Target, UPF0102 protein COV24_01690 from Katanobacteria: MLSKIFGDIGENKVTEYCEITKKYKILNKNYKCKNYGEIDIVAKKDDFIIFIEVKSRKNSKYMEIYEVIDKRKKEALLRAAKFYIIKKNLGEYSYRIDLATYDKEKDKIEYFENIIEDHY
Starting design, a 94-residue minibinder: HLTKEEKKKEIKKLEKIEKILEPMIYSLFSLIMTLGEEYDEVEEELKKSDSDNKKELKEKLDILEEIINPLEKIKKTSKKIFQKILDRKEELKQ

Computed backbone of the complex, before any changes:
Amino acid sequence: MLSKIFGDIGENKVTEYCEITKKYKILNKNYKCKNYGEIDIVAKKDDFIIFIEVKSRKNSKYMEIYEVIDKRKKEALLRAAKFYIIKKNLGEYSYRIDLATYDKEKDKIEYFENIIEDHY
Amino acid sequence: HLTKEEKKKEIKKLEKIEKILEPMIYSLFSLIMTLGEEYDEVEEELKKSDSDNKKELKEKLDILEEIINPLEKIKKTSKKIFQKILDRKEELKQ
């Protein structure tokens, strides 16, 4: 009954941050792209569709965020994003993939835009 | 057709409402999460109970639901209004 209140706390915190602070319009959460994986948050802002990967972490003071997402994960995210764009007929939009981390001990979010540089 | 000055005036009004809603939504979220943690603790205690405490614990769960459910509805509505304000501001900036 209350499971959606007590779901992934980090994901819920990032979703609120996206809606209220970043002022994104949330389109989907935990969207399954068939065999291409799952997208944690899909949002829209201006002319962008924004795909947001969420990672919870313990208090890791200066862990490099780009060390958290390896090349294979980046490729999977890109494939899932492209699947979503085609499936929802959103080809006129630009898109980007962002990373949000939630530090459980500090109750803090760090947000990193455009973590996957697309090929030209 | 709104004039440029009329659009600017409406945007300022919408920004006043936005500035009130933003901290309110965060406060509602914090309150709901706090009450939800209490609900989980009571629910776990209920699973372990084998005494007359069971009735008291069930009553506490009922009270928490009666508080949490309306707060969730208020938060949901507040977020819809917040999004409508953002959409309207985007329209006016054309």

The binder covers one end of the target, mostly the helix running from L2 to T21. One face of that helix offers nonpolar side chains (L2, I5, F6, I9, I20), while E16 and E19 add negative charge and K13 adds positive charge. Around it lie M1, K23, Y24 and D46 in loops, and K25 and D107 in strands.

Two binder helices meet this surface. In the starting design, helix 1 places I25, Y26, F29, M33 and Y39 along the target helix, with E18 paired to the target's K23. Helix 2 brings K75 and K79 to the target's acidic residues, and F82 and L86 to the K23 end. Every structure and every effect on binding described here comes from a prediction model's own scoring of the interface, not from an experiment.

## M33I

Binder residue 33 sits midway along helix 1. What happens when the flexible M becomes the shorter, branched I?

Prediction: the variant is superior by the score and becomes the current lead. M33 rests against the target's I9, whereas I33 packs against L2 and F6. F29 also gains F6, and D40 gains an H-bond to the backbone of M1. Some contacts go: Y39 leaves L2, and K79 leaves E16. A likely reason for the gain is that I keeps the position nonpolar against a nonpolar patch.

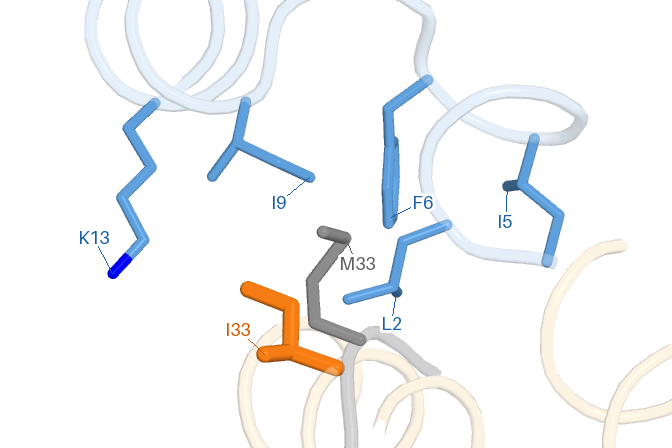
Close-up of M33I, with the old side chain gray, the new one orange, and the target's L2, I5, F6, I9 and K13 blue. Here and below, any dashes link polar atoms that lie close in one sampled model; the discussion ignores those that don't recur across predictions.

## Y26L

Also in helix 1, residue 26 is aromatic and carries a hydroxyl. Does the current lead need either feature, or will L do?

Prediction: the variant scores level with the current lead, which stays in place. Y26 packs on the target's I20 and H-bonds to T21. L26 keeps the I20 contact and gives up the H-bond, while the binder's K79 regains its salt bridge with E16. The shared nonpolar contact with I20 may be what matters most here.

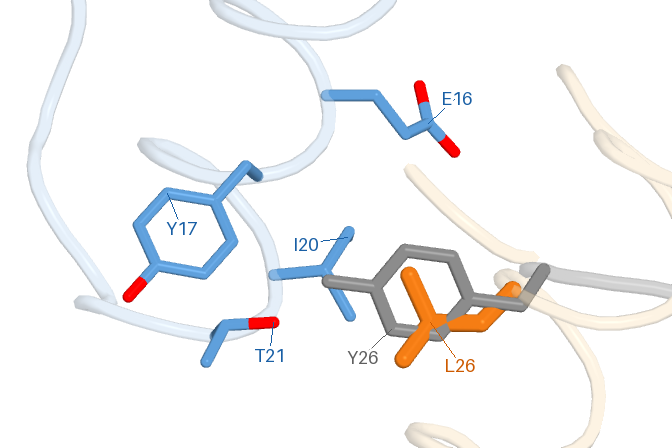
Close-up of Y26L beside the target's E16, Y17, I20 and T21.

## K79N

In helix 2, K79 is long and positively charged. Can N, shorter and neutral, stand in for it?

Prediction: there is no real difference by the score, and the current lead is kept. K79 forms a salt bridge with the target's E19. N79 instead H-bonds to both E16 and E19 and packs on E19. Elsewhere, Q83 gains E19 and the backbone of Y24, while I33 loses F6 and F82 loses K23. N is polar enough to serve the acidic pair without a charge, which may explain the tie.

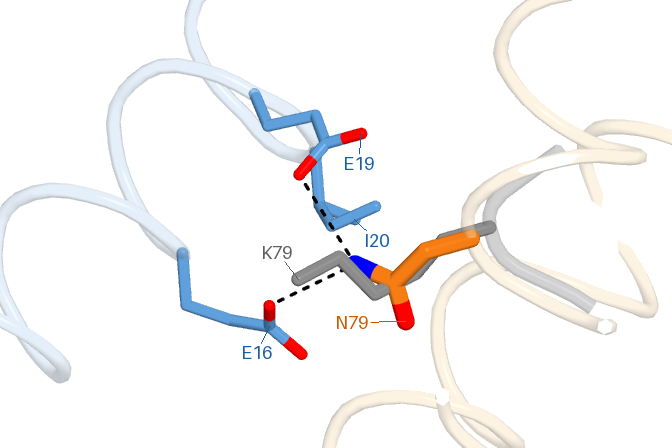
Close-up of K79N beside the target's E16, E19 and I20.

## E22W

Residue 22 lies in helix 1, one turn before Y26. Would the large aromatic W improve on E?

Prediction: the variant scores far below the current lead and is dropped. E22 packs on the target's I20. For W22, the model settles on no reliable placement, so there are no new contacts to compare. W is much bulkier than E and may simply not fit, though that remains a guess.

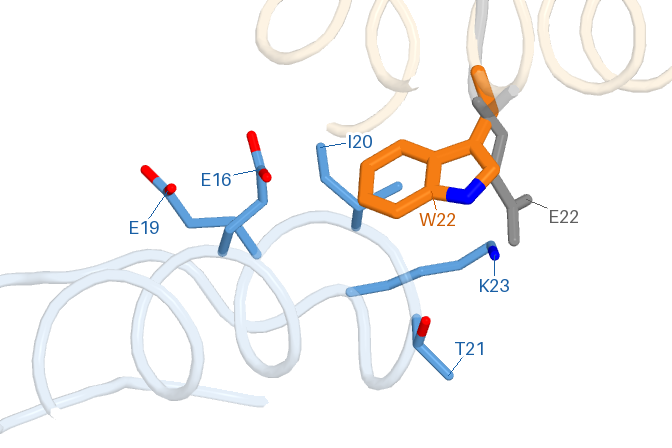
Close-up of E22W, laid onto the earlier design's pose, beside the target's E16, E19, I20, T21 and K23.

## E65R

At residue 65, near the start of the binding stretch of helix 2, E gives way to R. How does the current lead respond to this reversal of charge?

Prediction: the mutation is expected to diminish binding, so the lead does not change. E65 packs on the target's M1, but R65 holds no lasting contact. Losses appear in helix 1 as well: F29 leaves F6, Y39 leaves M1, and D40 loses its H-bond to the M1 backbone. The swap from negative to positive may disturb this end of the interface, but the contacts don't show how.

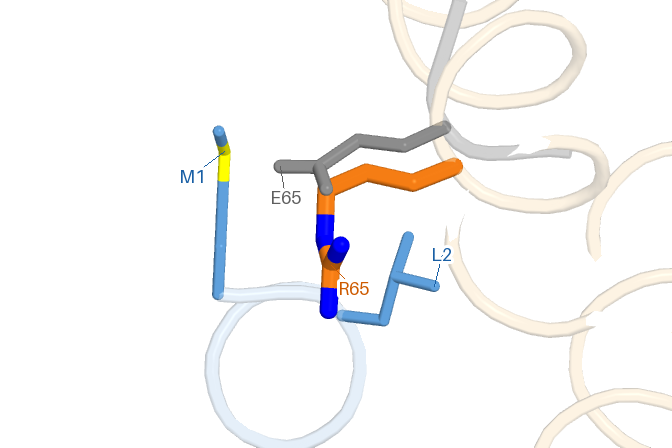
Close-up of E65R beside the target's M1 and L2.

## F29H

F29 is in the middle of helix 1. H is also a ring, but a smaller and more polar one. Is a ring enough?

Prediction: no, the variant is inferior by a wide margin, and the current lead remains. F29 packs on the target's F6, N12, K13 and E16, more partners than most binder residues have. With H29 the model finds no dependable arrangement. The probable cause is the loss of a large nonpolar ring from a central position.

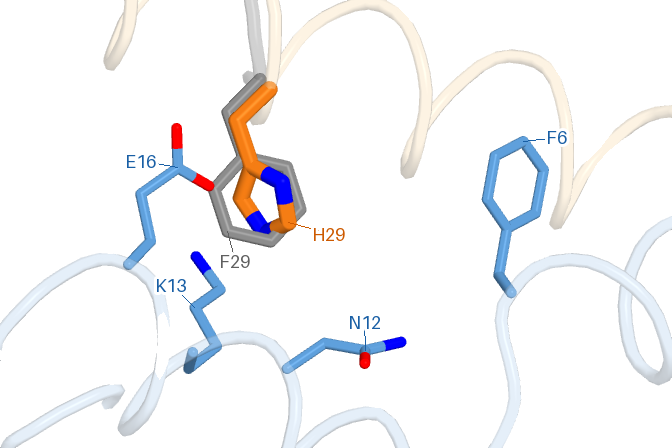
Close-up of F29H beside the target's F6, N12, K13 and E16.

## I33V, K79E and E90N

Three mutations arrive together. I33V trims a nonpolar side chain in helix 1, while in helix 2 K79E reverses a charge and E90N removes one. What is their joint effect?

Prediction: binding is predicted to diminish sharply, and none of the three is carried forward. In the current lead, I33 packs on the target's L2 and F6, K79 pairs with E19, and E90 sits near D46, a residue of like charge. None of the new side chains is placed with confidence. K79E would put a negative charge near E16 and E19, which looks unfavorable, but this variant cannot show which mutation does the harm.

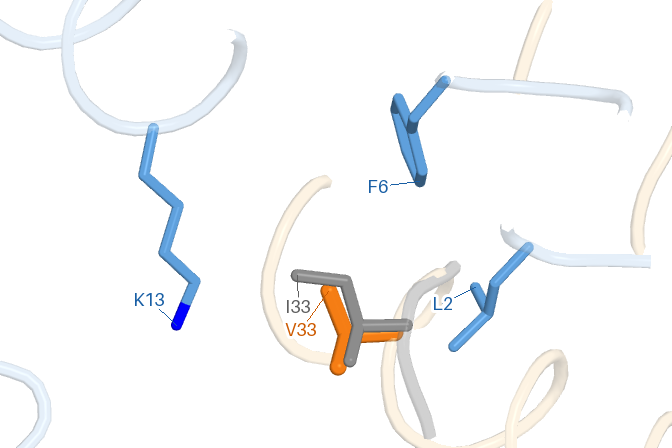
Close-up of I33V, laid onto the earlier design's pose, beside the target's L2, F6 and K13.

## K75H

K75 lies one turn before K79 in helix 2. What follows when this long, charged side chain becomes the more compact H?

Prediction: the variant scores above the current lead and replaces it. K75 makes a salt bridge with the target's E16, and H75 keeps a link to the same residue through an H-bond. K79 now forms a salt bridge with E16 too, and D40 gains an H-bond to the backbone of L2. Perhaps the smaller side chain leaves K79 more room at E16.

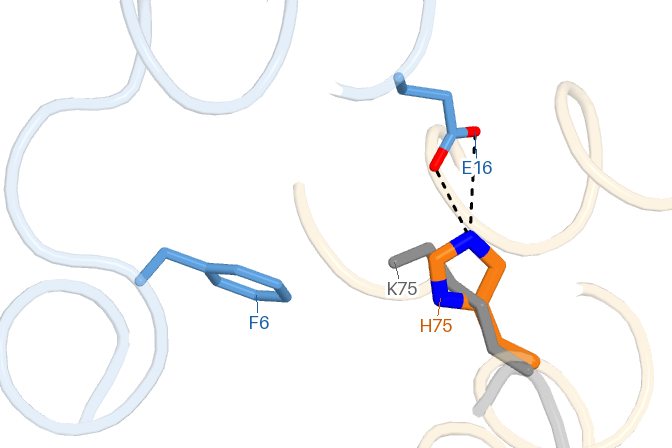
Close-up of K75H beside the target's F6 and E16.

## K19D

Residue 19 is in helix 1, next to E18. Does turning its positive charge negative matter to the current lead?

Prediction: the score hardly moves, and K19 is retained. Neither K19 nor D19 makes a lasting contact with the target, so the tie is unsurprising.

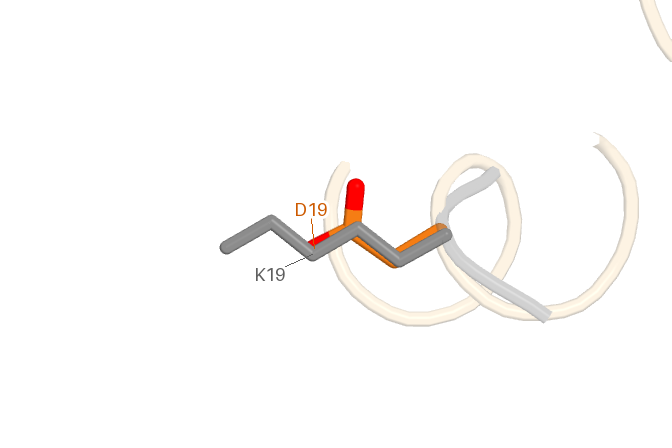
Close-up of K19D, with no target residue near enough to be drawn.

## K79G

Here residue 79 loses its side chain altogether. How much of the current lead's predicted binding depends on it?

Prediction: a great deal, since the variant scores far below the lead and is set aside. K79 makes salt bridges with the target's E16 and E19 and packs on E19 and I20. G79 touches nothing steadily, and D40 also loses its H-bond to the L2 backbone. N at this position held its ground by keeping polar contacts with both acids; G has no side chain with which to do so.

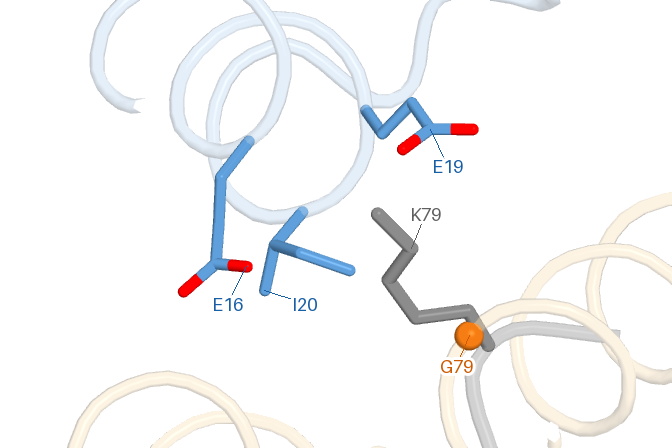
Close-up of K79G beside the target's E16, E19 and I20.

## E22A, S30E and G36A

All three mutations are in helix 1. E22A shortens a charged side chain, S30E introduces a charge, and G36A adds a single methyl group. Do they help as a set?

Prediction: they do, as the variant is superior by the score and becomes the current lead with all three mutations. E22 packs on the target's I20 and pairs with K23, while A22 only grazes I20. S30 has no lasting contact, but E30 forms a salt bridge with K13, despite lying near the like-charged D107. G36 skims L2, whereas A36 packs on M1 and L2. K89 now sits near K23, another like charge. The new contacts at 30 and 36 are plausible contributors, but the credit cannot be divided.

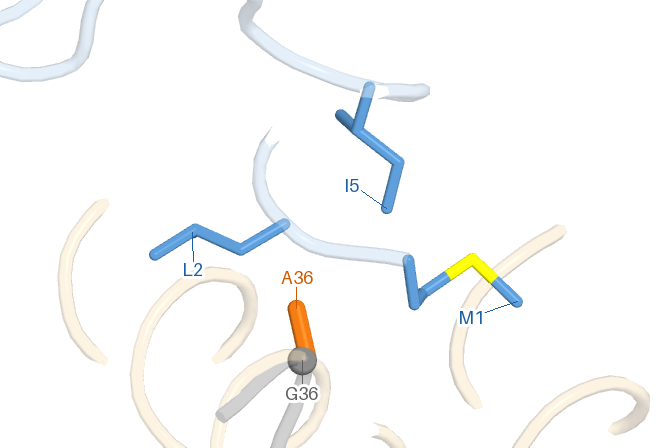
Close-up of G36A beside the target's M1, L2 and I5.

## H75Y

Residue 75, now H, becomes Y, a larger aromatic that can still H-bond. Does the extra size pay?

Prediction: the variant is inferior by the score, so H75 stays. H75 H-bonds to the target's E16. Y75 keeps that bond and adds packing on F6 and E16, yet K79 loses its packing on E19 and F82 loses K23. The added bulk may crowd these neighbors, costing more than the new contacts return.

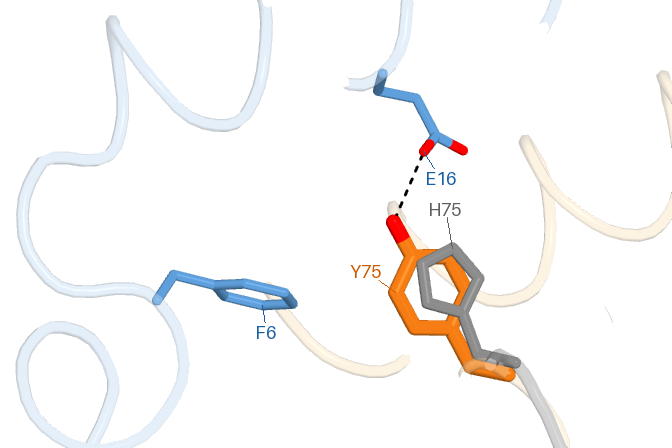
Close-up of H75Y beside the target's F6 and E16.

## Y26L, on the newer lead

The same mutation in helix 1 is now tried in a changed setting, with A22 one turn away. Does the new background alter the answer?

Prediction: it does not; the two designs score about equally, and Y26 stays. Y26 packs on the target's E16 and I20 and H-bonds to T21, while L26 keeps only I20. I33 gains K13, and two like-charge approaches disappear, K89 to K23 and E90 to D46. As before, nonpolar contact with I20 seems to be enough.

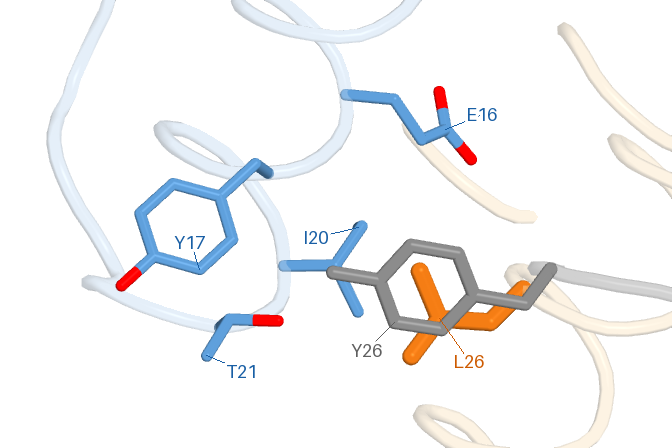
Close-up of Y26L on the newer lead, beside the target's E16, Y17, I20 and T21.

## E90K

E90 lies toward the end of helix 2. Does reversing its charge help the current lead?

Prediction: the change is too small to count, and E90 is kept. E90 sits near the target's D46, which is also negative. K90 has the opposite charge but makes only glancing contact with D46. Charge probably counts for little at such a loose contact.

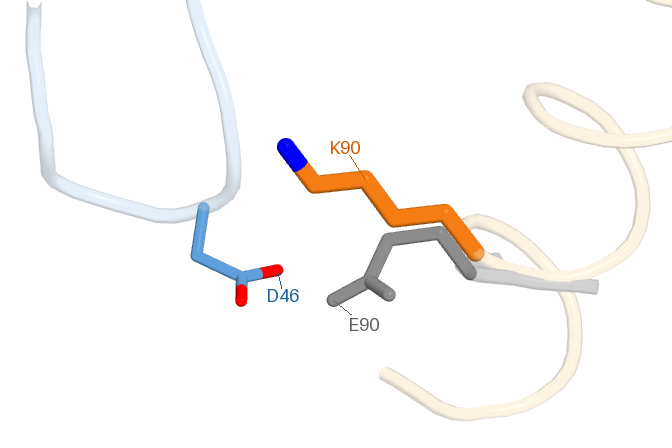
Close-up of E90K beside the target's D46.

## E44A

Near the far end of helix 1, E44 is cut back to A. Is anything lost?

Prediction: nothing noticeable, and the current lead is unchanged. Neither side chain has a steady partner on the target, which fits the even score.

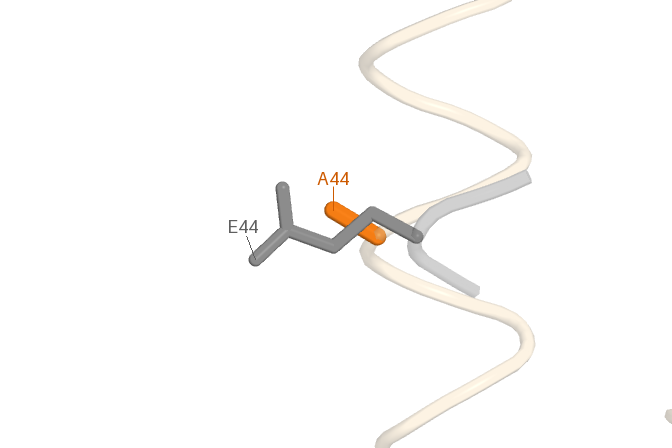
Close-up of E44A, with no target residue near enough to be drawn.

## E18D

D carries the same charge as E on a shorter side chain. Is that enough reach for residue 18 in helix 1?

Prediction: the variant neither gains nor loses by the score, and E18 remains. E18 forms a salt bridge with the target's K23, whereas D18 scarcely meets it, presumably because it is shorter. That salt bridge therefore seems to add little on its own.

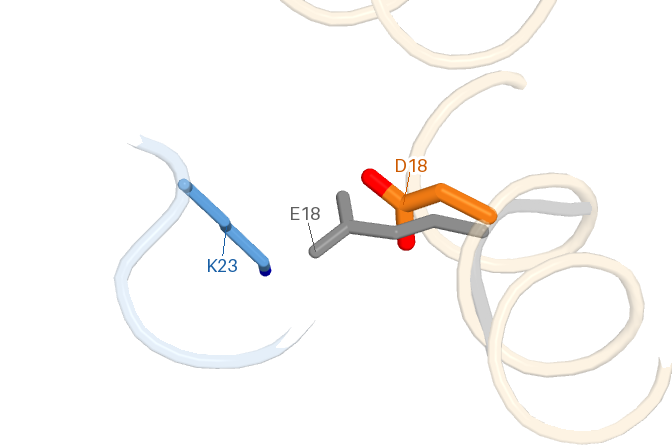
Close-up of E18D beside the target's K23.

## E72Q

In helix 2, Q nearly matches E in size but has no charge. Does residue 72 need its charge?

Prediction: apparently not, as the variant scores on a par with the current lead, which is retained. E72 and Q72 both pack on the target's I5. A nonpolar partner gives the charge little to do, so similar size may be sufficient.

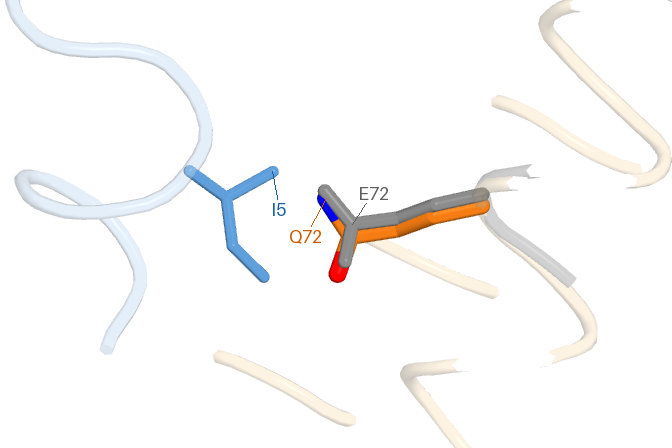
Close-up of E72Q beside the target's I5.

## A22I, E72D and F82Y

This set enlarges residue 22 in helix 1, and in helix 2 shortens residue 72 and adds a hydroxyl at 82. Where does the current lead end up against it?

Prediction: the lead stays ahead, because the variant scores below it. A22 barely reaches the target's I20, while I22 packs on it. E72 packs on I5, but D72 loses that contact. F82 packs on I20 and K23; Y82 keeps I20 and H-bonds to its backbone and to K23. The contacts gained do not explain the drop. The lost contact at I5 might contribute, but no single mutation can be blamed.

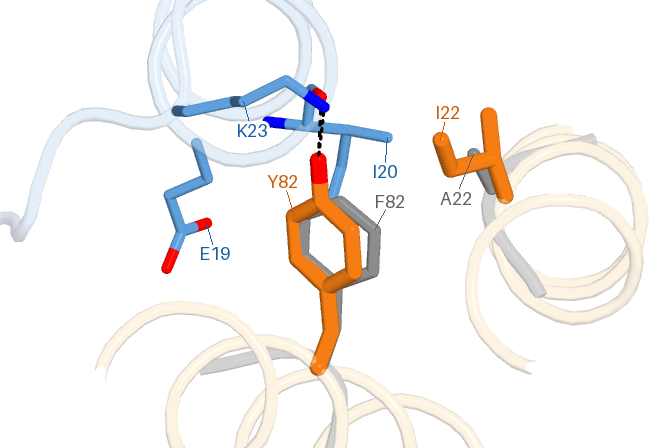
Close-up of F82Y and A22I beside the target's E19, I20 and K23.

## L86W

L86 is a nonpolar residue in helix 2, one turn after F82. Would the much larger W cover the target better?

Prediction: the variant is far inferior by the score, and L86 is kept. Both L86 and W86 pack on the target's K23, so the direct contact survives. What disappears is E18's salt bridge with K23, along with K89's like-charge approach to it. Since E18D shows that losing the salt bridge costs little, the bulk of W is the likelier problem, though the contacts do not prove it.

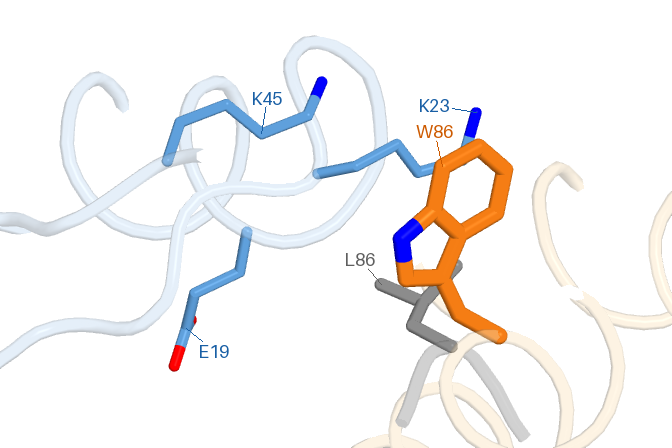
Close-up of L86W beside the target's E19, K23 and K45.

## The final design

The overall best is the lead that carries E22A, S30E, M33I, G36A and K75H, and it scores far above the starting design: HLTKEEKKKEIKKLEKIEKILAPMIYSLFELIITLAEEYDEVEEELKKSDSDNKKELKEKLDILEEIINPLEKIHKTSKKIFQKILDRKEELKQ

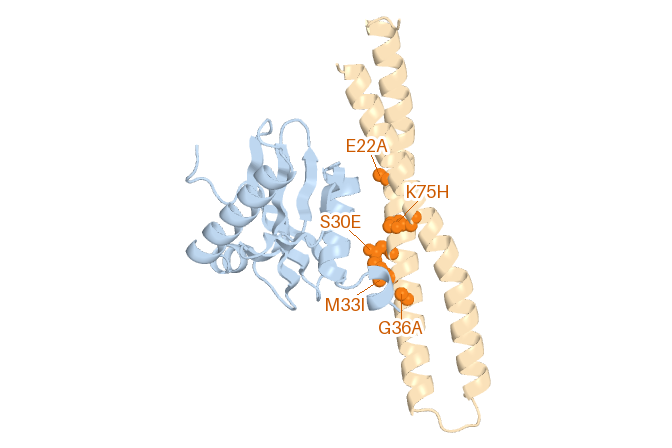
The whole final complex, with the target pale blue, the binder pale orange, and the side chains that differ from the start shown as orange spheres.

## What this target wants from a binder

The predictions favor a nonpolar strip along helix 1 facing the target's own nonpolar side chains. F29 is central to it, and replacing it with H is heavily penalized. I is favored over M at 33, near L2, F6 and I9. I25 and I32 also pack here but are never varied. At 26, either Y or L serves, provided it covers I20. A at 36 and E at 30, near K13, belong to a favored set, but their separate value is unknown.

On helix 2, the predictions favor a polar side chain at 79 that can reach E16 and E19. K and N score alike, and G fares badly. At 75, compact H is preferred to both K and Y. L86 is best left as it is, and Q is as good as E at 72.

The predictions disfavor W at 22 and 86, and R at 65. Small A at 22 is part of the best design, though it is not tested alone. Charge changes at 19 and 90, and trimming at 18 and 44, make little difference, so those positions offer freedom more than gain.